# A nanobody against a bacterial thioredoxin domain-containing protein

Helices and strands meet at this site on a bacterial thioredoxin domain-containing protein, placing greasy side chains close to charged ones and to backbone groups that can hydrogen-bond. A binder has to cover the nonpolar surface while leaving its polar neighbours with water or a partner. The structures described here come from computation, and every shift in binding is a prediction, not a measurement.

The target: MGEAMIHEITDENFESEVMDAGTPCIIEFTSDWCVLCKDMVPAFEKVAEELGDKVKFCNVDTGKQRKLGITFAVGSLPYVVYVANGEMTPLFDELVSVDRLRERVQFMLDGGEVATTRPVNLAHLHR

The starting nanobody: QVQLVESGGGLVQPGGSLRLSCVDSRSLISISVMNWYRQAPGKERELVAALMLFGITAYADSVKGRFTISRDNAKNTVYLQMRDLKPEDTAVYYCNLLIVETGELGPWGQGTQVTVSS

This is the structural model for those sequences.
Amino acid sequence: MGEAMIHEITDENFESEVMDAGTPCIIEFTSDWCVLCKDMVPAFEKVAEELGDKVKFCNVDTGKQRKLGITFAVGSLPYVVYVANGEMTPLFDELVSVDRLRERVQFMLDGGEVATTRPVNLAHLHR
Amino acid sequence: QVQLVESGGGLVQPGGSLRLSCVDSRSLISISVMNWYRQAPGKERELVAALMLFGITAYADSVKGRFTISRDNAKNTVYLQMRDLKPEDTAVYYCNLLIVETGELGPWGQGTQVTVSS
Repeated sequence: MGEAMIHEITDENFESEVMDAGTPCIIEFTSDWCVLCKDMVPAFEKVAEELGDKVKFCNVDTGKQRKLGITFAVGSLPYVVYVANGEMTPLFDELVSVDRLRERVQFMLDGGEVATTRPVNLAHLHR
Repeated sequence: QVQLVESGGGLVQPGGSLRLSCVDSRSLISISVMNWYRQAPGKERELVAALMLFGITAYADSVKGRFTISRDNAKNTVYLQMRDLKPEDTAVYYCNLLIVETGELGPWGQGTQVTVSS
């Protein structure tokens, strides 16, 4: 089981694939028109190879999945969130390196509290 | 246009608890993202908690572990349970909603004052 798996999530399968998954999920929001999202692909795949046995790596195409884009208040892309125990934590709203992504995902898996008191990036919920 | 009414604020000592309520007379909370915001004097309004579709929650880092957002669809009410209150939590608290299918936002209400005095 060394194969990375990035699960495609839709408005229709979100509940079964994320809420009912029984594991934490990392969700990247992207679109086909997002140039920076293409640059994020290698980092996302690499961390999925490394940590995929501990957390489910997911992708949402905001160009097709309107309800999820609105529900998560997706503004800028790429946007990455952590979902566990019914709670969402924004991780990044910009392109990041593989090292930054790995560090933050591992921090969340370790039961992490934010080491700095940054505002939660939920401003997009108010459009 | 959506009408939301906040209540439950008050004066409390540090370490105390309050439960805020947000009542939606149009019964739209089950199809909406529900948010609690707060605004302290001289500061910008900030998001405190969100309750999304499928029951997903999110919290500002400053309130994580102390505040809990929830809803009761039968009563058309969203709650913000606040525990271990601190002077920094002093603000006017507002609820607002976003109807997911249409993107429609409700207007801001008058809010409810929470004062935590040492």

Residues are numbered sequentially along each chain, not by an antibody scheme. At the outset, the nanobody's CDR2 loop reaches the target's Phe14, Met19 and Phe72 and pairs with its backbone at Gly86 and Met88, while CDR3 rests on the target's Lys67 and Ile70. Each candidate is built from, and compared with, the best sequence so far, called the working design.

1. The first replacement is N96M, at a CDR3 asparagine with no steady target contact. Predicted binding is essentially unchanged. The methionine finds no partner either, which probably explains the indifference, although the binder's Met52 now touches the target's Phe72. The starting sequence remains the working design.

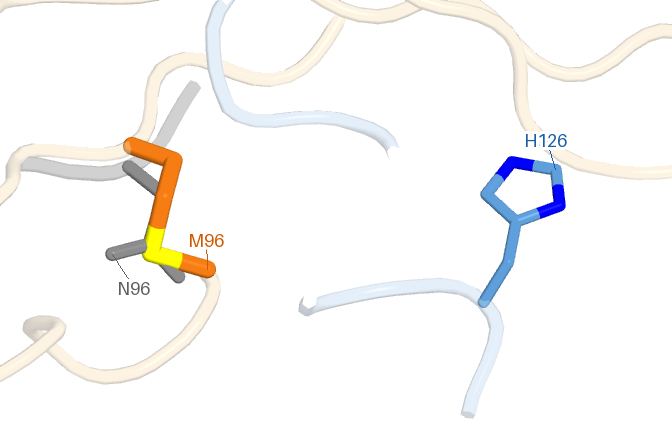
N96M near the target's His126, with the old side chain gray, the new one orange and the target blue, as in the other close-ups. The close-ups each come from a single predicted structure, whose polar contacts are dashed; a bond that most other predictions lack is treated as absent in the text.

2. T57S alters a CDR2 threonine that hydrogen-bonds backbone to backbone with the target's Gly86 and Met88, with a further bond to the Gly86 backbone. The change is predicted to be neutral and is not kept. Serine preserves these bonds, suggesting that threonine's methyl group adds little.

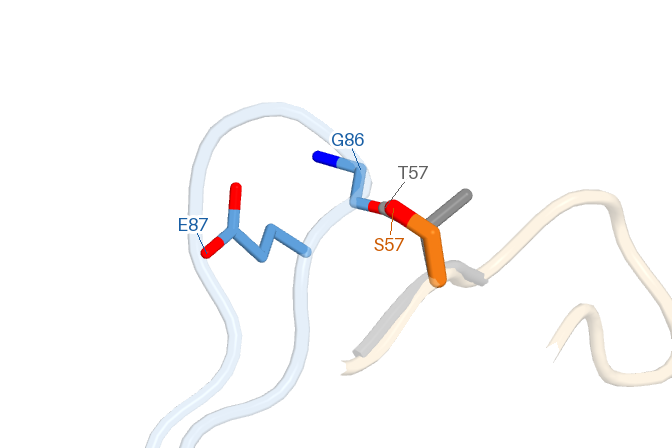
T57S with the target's Gly86 and Glu87.

3. Next door, A58Y replaces a CDR2 alanine that rests on the target's Met88. This candidate comes out ahead in the prediction and becomes the working design. Tyrosine keeps Met88 and also reaches the target's Pro90, so its ring plausibly covers nonpolar surface that a methyl group leaves open.

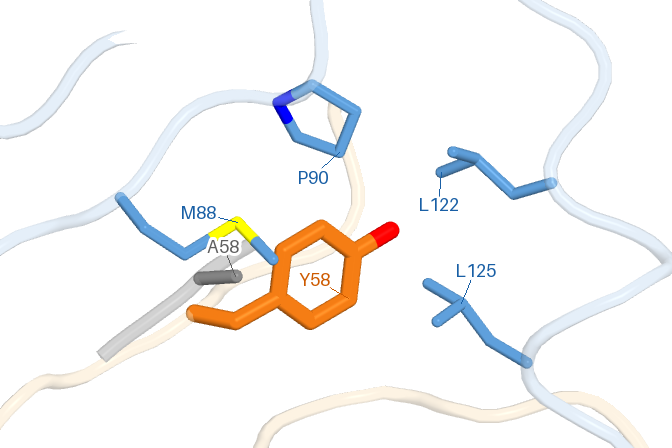
A58Y with the target's Met88, Pro90, Leu122 and Leu125.

4. Y58K exchanges that tyrosine, lying against the target's Met88 and Pro90, for lysine. Predicted binding is sharply reduced, and the complex cannot be modelled with confidence. A flexible, charged chain is probably a poor cover for this nonpolar patch. Tyr58 stays.

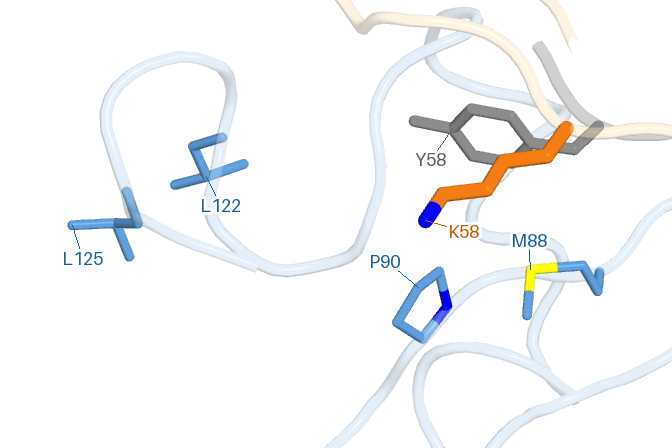
Y58K with the target's Met88, Pro90, Leu122 and Leu125.

5. This candidate combines N35W, T57D, Y58V and E101Q. The binder's Asn35, in CDR1, has no steady contact; Thr57 bonds to the target's Gly86 and Met88; Tyr58 covers Met88 and Pro90; and Glu101, in CDR3, forms a salt bridge with the target's Lys67. The set is predicted to be strongly deleterious and is dropped. No reliable binding geometry emerges. Losing the ring or the charge pair could matter, as could the added bulk or acid, but their effects cannot be separated.

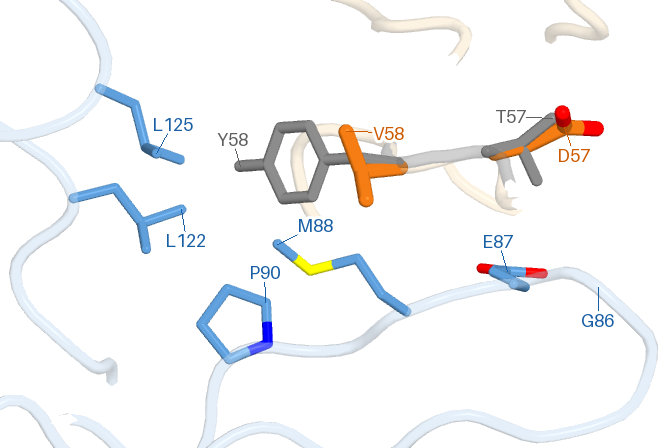
Y58V and T57D, laid onto the earlier design's pose, with the target's Gly86, Glu87, Met88, Pro90, Leu122 and Leu125.

6. M52E puts an acid in place of a CDR2 methionine that contacts the target's Met88. It falls far behind in the prediction, leaving the nanobody's placement uncertain, and Met52 is retained. The likely cost is taking a carboxylate out of water beside a nonpolar side chain.

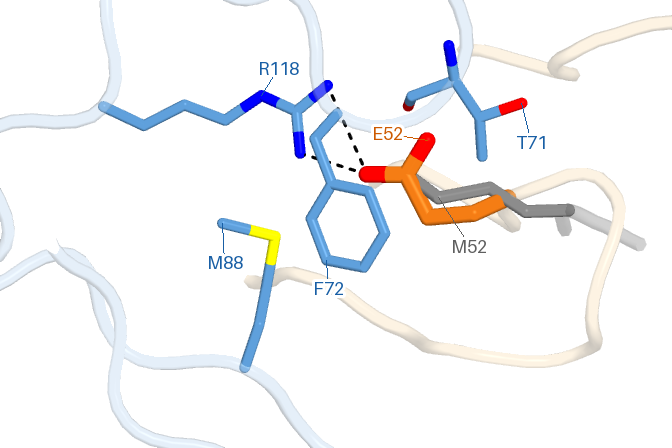
M52E with the target's Thr71, Phe72, Met88 and Arg118.

7. I56F and Y59F arrive together in CDR2. Ile56 nestles among the target's Phe14, Met19, Phe72 and Met88, while Tyr59 leans on the target's Glu87. The pair is predicted to weaken binding greatly and is discarded. There is no trustworthy structure to inspect. A rigid ring may crowd the space that isoleucine fills, though the lost hydroxyl at 59 could also contribute.

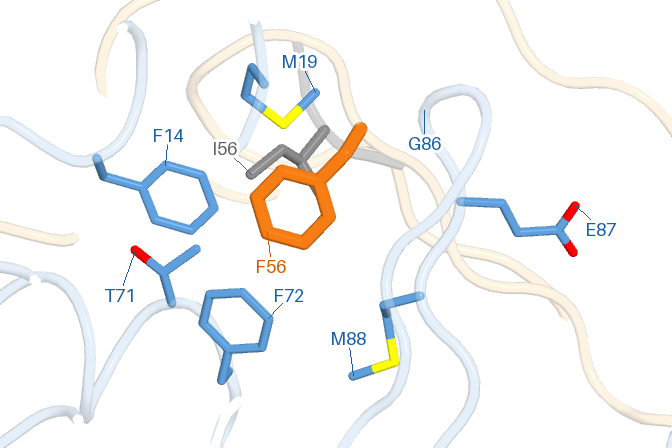
I56F with the target's Phe14, Met19, Thr71, Phe72, Gly86, Glu87 and Met88.

8. M52N is paired with L105Y. The binder's Met52 sits on the target's Met88, and Leu105, in CDR3, only grazes the target's Arg127. Predicted binding is improved, and both replacements enter the working design. Asn52 meets the target's Thr71, and Tyr105 lies against its Leu125 and His126. The binder's Phe54 gains Lys67 and Thr71 and Ile56 gains Glu87, while the Glu101 salt bridge disappears. Neither replacement can take sole credit, but tolerance of asparagine suggests that glutamate's problem at 52 is charge or shape more than polarity.

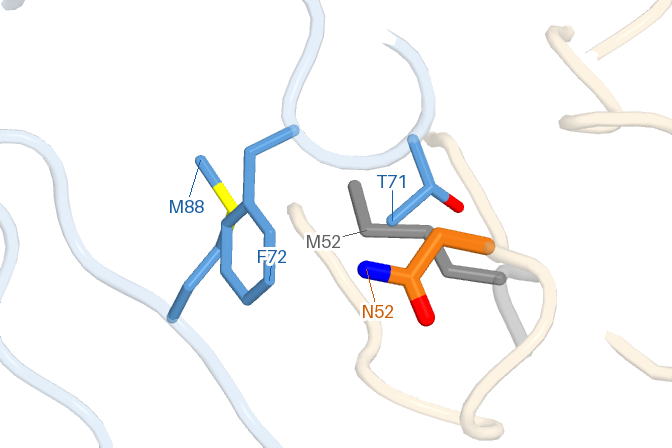
M52N with the target's Thr71, Phe72 and Met88.

9. Two CDR3 replacements follow, V100N and G106I. Val100 contacts the target's Lys67, Ile70 and Thr71, and Gly106 just brushes its His126. The candidate comes out behind in the prediction and is set aside. Asn100 keeps Ile70 and hydrogen-bonds to the side chain and backbone of Thr71, but lets go of Lys67. Ile106 makes no steady contact, and the neighbouring Tyr105 loses His126. The new hydrogen bonds apparently do not repay the combined loss of packing.

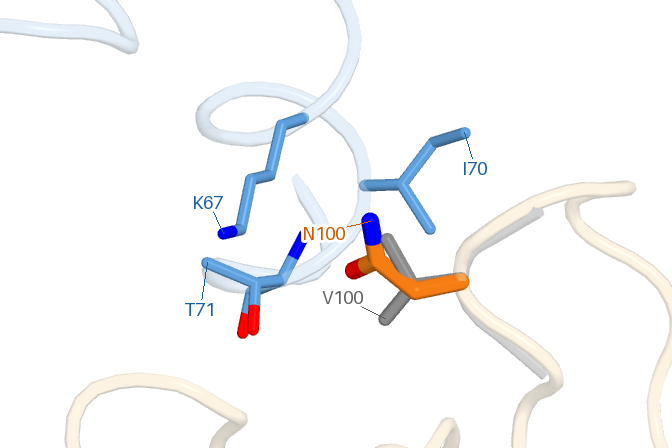
V100N with the target's Lys67, Ile70 and Thr71.

10. L53P, I56L, Y58S and Y105L are made at once. In CDR2, Leu53 has a backbone hydrogen bond to the target's Thr71, Ile56 fills the hollow around Phe14, Met19, Phe72 and Met88, and Tyr58 here touches Pro90 and Leu122. Tyr105 covers the target's Leu125 and His126. Predicted binding is reduced, so the working design stands. Pro53 and Ser58 make only glancing contacts, Leu105 has no steady partner, and Leu56 gains the target's Val83 but loses Phe14 and Met88. Thinner packing is a plausible cause, even though the Glu101 salt bridge returns.

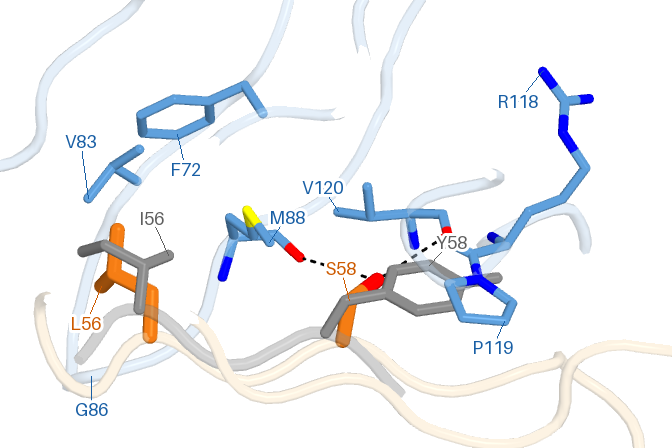
I56L and Y58S with the target's Phe72, Val83, Gly86, Met88, Arg118, Pro119 and Val120.

11. L53P is now made alone, again at the leucine whose backbone bonds to the target's Thr71. It is predicted to be beneficial and is carried forward. Proline only skims Thr71. The binder's Leu98 gains the target's Ala73 and Glu101 regains Lys67, while Phe54 loses Glu15 and Lys67 and the framework's Leu47 loses Leu122. These trades do not clearly explain the gain; proline may stiffen CDR2 in a useful shape. The previous candidate's setback thus probably arises from its other replacements.

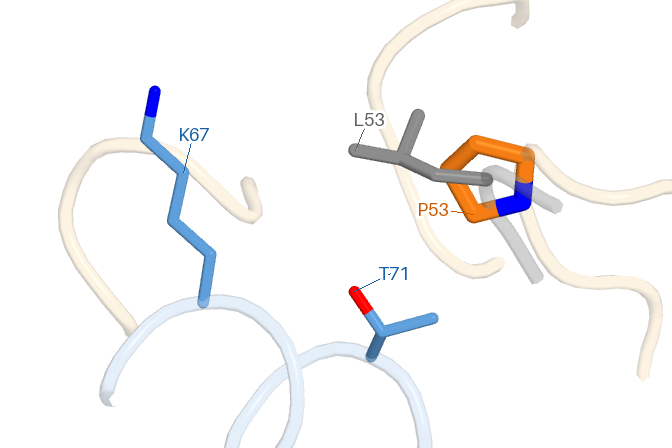
L53P with the target's Lys67 and Thr71.

12. I31E changes a CDR1 isoleucine that has no steady target contact. Predicted binding stays about level, and the replacement is not adopted. Glutamate makes no steady contact either, so its charge can presumably remain in water.

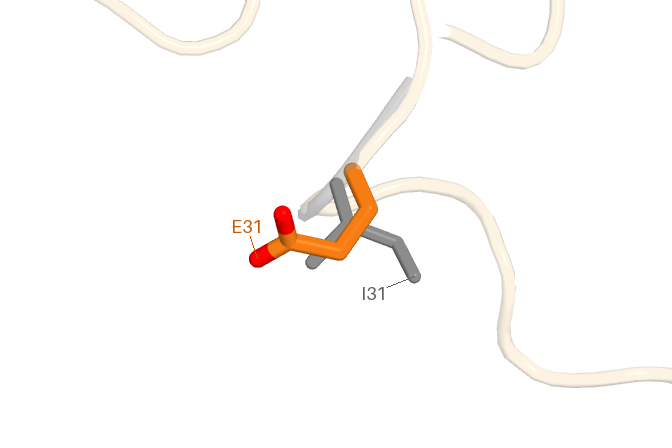
I31E, with no target residue close enough to be drawn.

13. I56S is combined with Y105Q. The binder's Ile56 touches the target's Phe14, Met19, Phe72, Glu87 and Met88, whereas Tyr105 now only brushes Arg127. The prediction puts this candidate far behind, with no dependable pose, and it goes no further. A small polar serine would leave the greasy hollow unfilled, making it the likelier cause, though it is not tested alone.

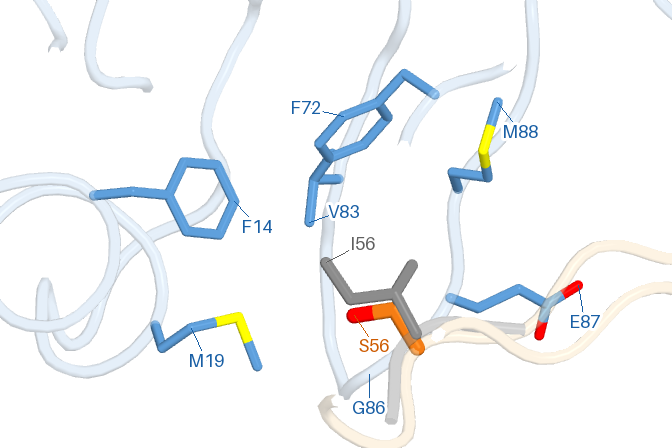
I56S, laid onto the earlier design's pose, with the target's Phe14, Met19, Phe72, Val83, Gly86, Glu87 and Met88.

14. I31E returns alongside M34A, G55P and I99S. The CDR1 residues Ile31 and Met34 have no steady contacts, Gly55 in CDR2 grazes the target's Gly86, and Ile99 in CDR3 grazes its Ile70. Together they are predicted to strengthen binding, and all four join the working design. Glu31 and Ala34 still lack partners, Pro55 lightly touches the target's Met19 and Gly86, Ser99 remains marginal, and the binder's Val100 loses Ile70. The contacts offer no clear explanation. A stiffer CDR2 is possible, but only I31E has been tried alone, to no evident effect.

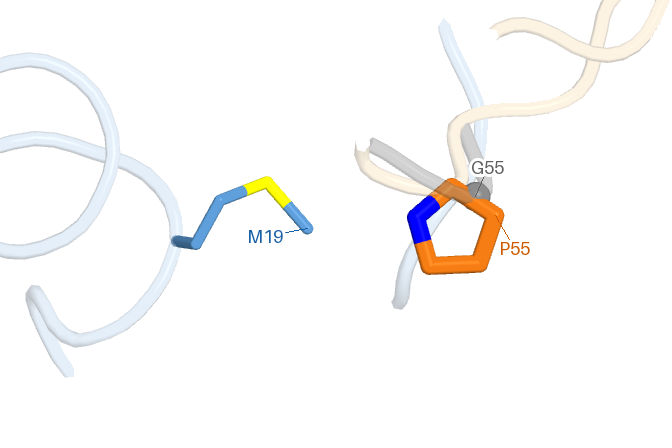
G55P with the target's Met19.

15. L98Q and G103L both alter CDR3, where Leu98 presses on the target's Ile70 and Gly103 lightly touches Arg66 and Ile70. The combination is predicted to be highly deleterious and is not kept. Both new side chains contact Ile70, and the binder's Val100 shifts from the target's Lys67 to Thr71. These modest changes hardly account for so large a drop. An amide against Ile70 may be costly, or the loop may need glycine's flexibility.

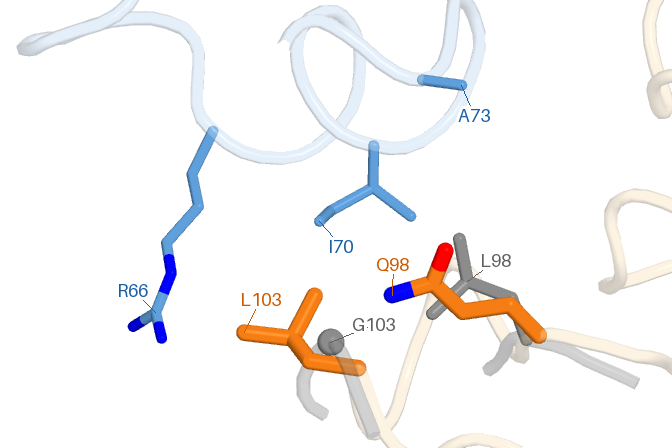
L98Q and G103L with the target's Arg66, Ile70 and Ala73.

The best design overall is candidate 14, carrying I31E, M34A, M52N, L53P, G55P, A58Y, I99S and L105Y. It comes out far ahead of the starting nanobody in the prediction, and its interface is modelled with confidence.

Its sequence: QVQLVESGGGLVQPGGSLRLSCVDSRSLISESVANWYRQAPGKERELVAALNPFPITYYADSVKGRFTISRDNAKNTVYLQMRDLKPEDTAVYYCNLLSVETGEYGPWGQGTQVTVSS

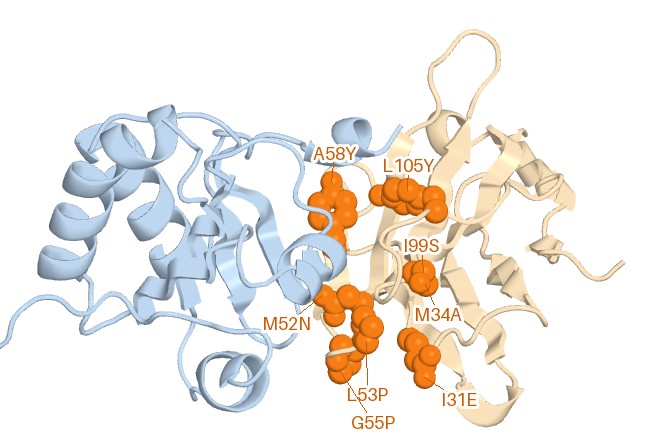
The whole final complex, with the target pale blue, the binder pale orange and the side chains that differ from the start as orange spheres.

For this target, the predictions favor a nonpolar core supplied by CDR2. The binder's Phe54 and Ile56 cover the target's Phe14, Met19 and Phe72, and every candidate that replaces Ile56 does worse, though always with other changes present. Position 57 pairs with the target's backbone at Gly86 and Met88 and accepts threonine or serine. Tyrosine is favored at 58, over Met88 and Pro90, and proline at 53. Beside them, Val33 and a neutral Asn52 meet the target's Thr71, and Tyr59 meets Glu87.

In CDR3, the favored design keeps nonpolar Leu98 and Val100 against the target's Ile70 and Lys67, backbone hydrogen bonds from Glu101 and Thr102 to Arg66, and Tyr105 on His126. The predictions argue most directly against glutamate at 52 and lysine at 58. From combined replacements, they also caution against reshaping the side chain at 56, making 98 or 100 polar, or adding bulk at the CDR3 glycines.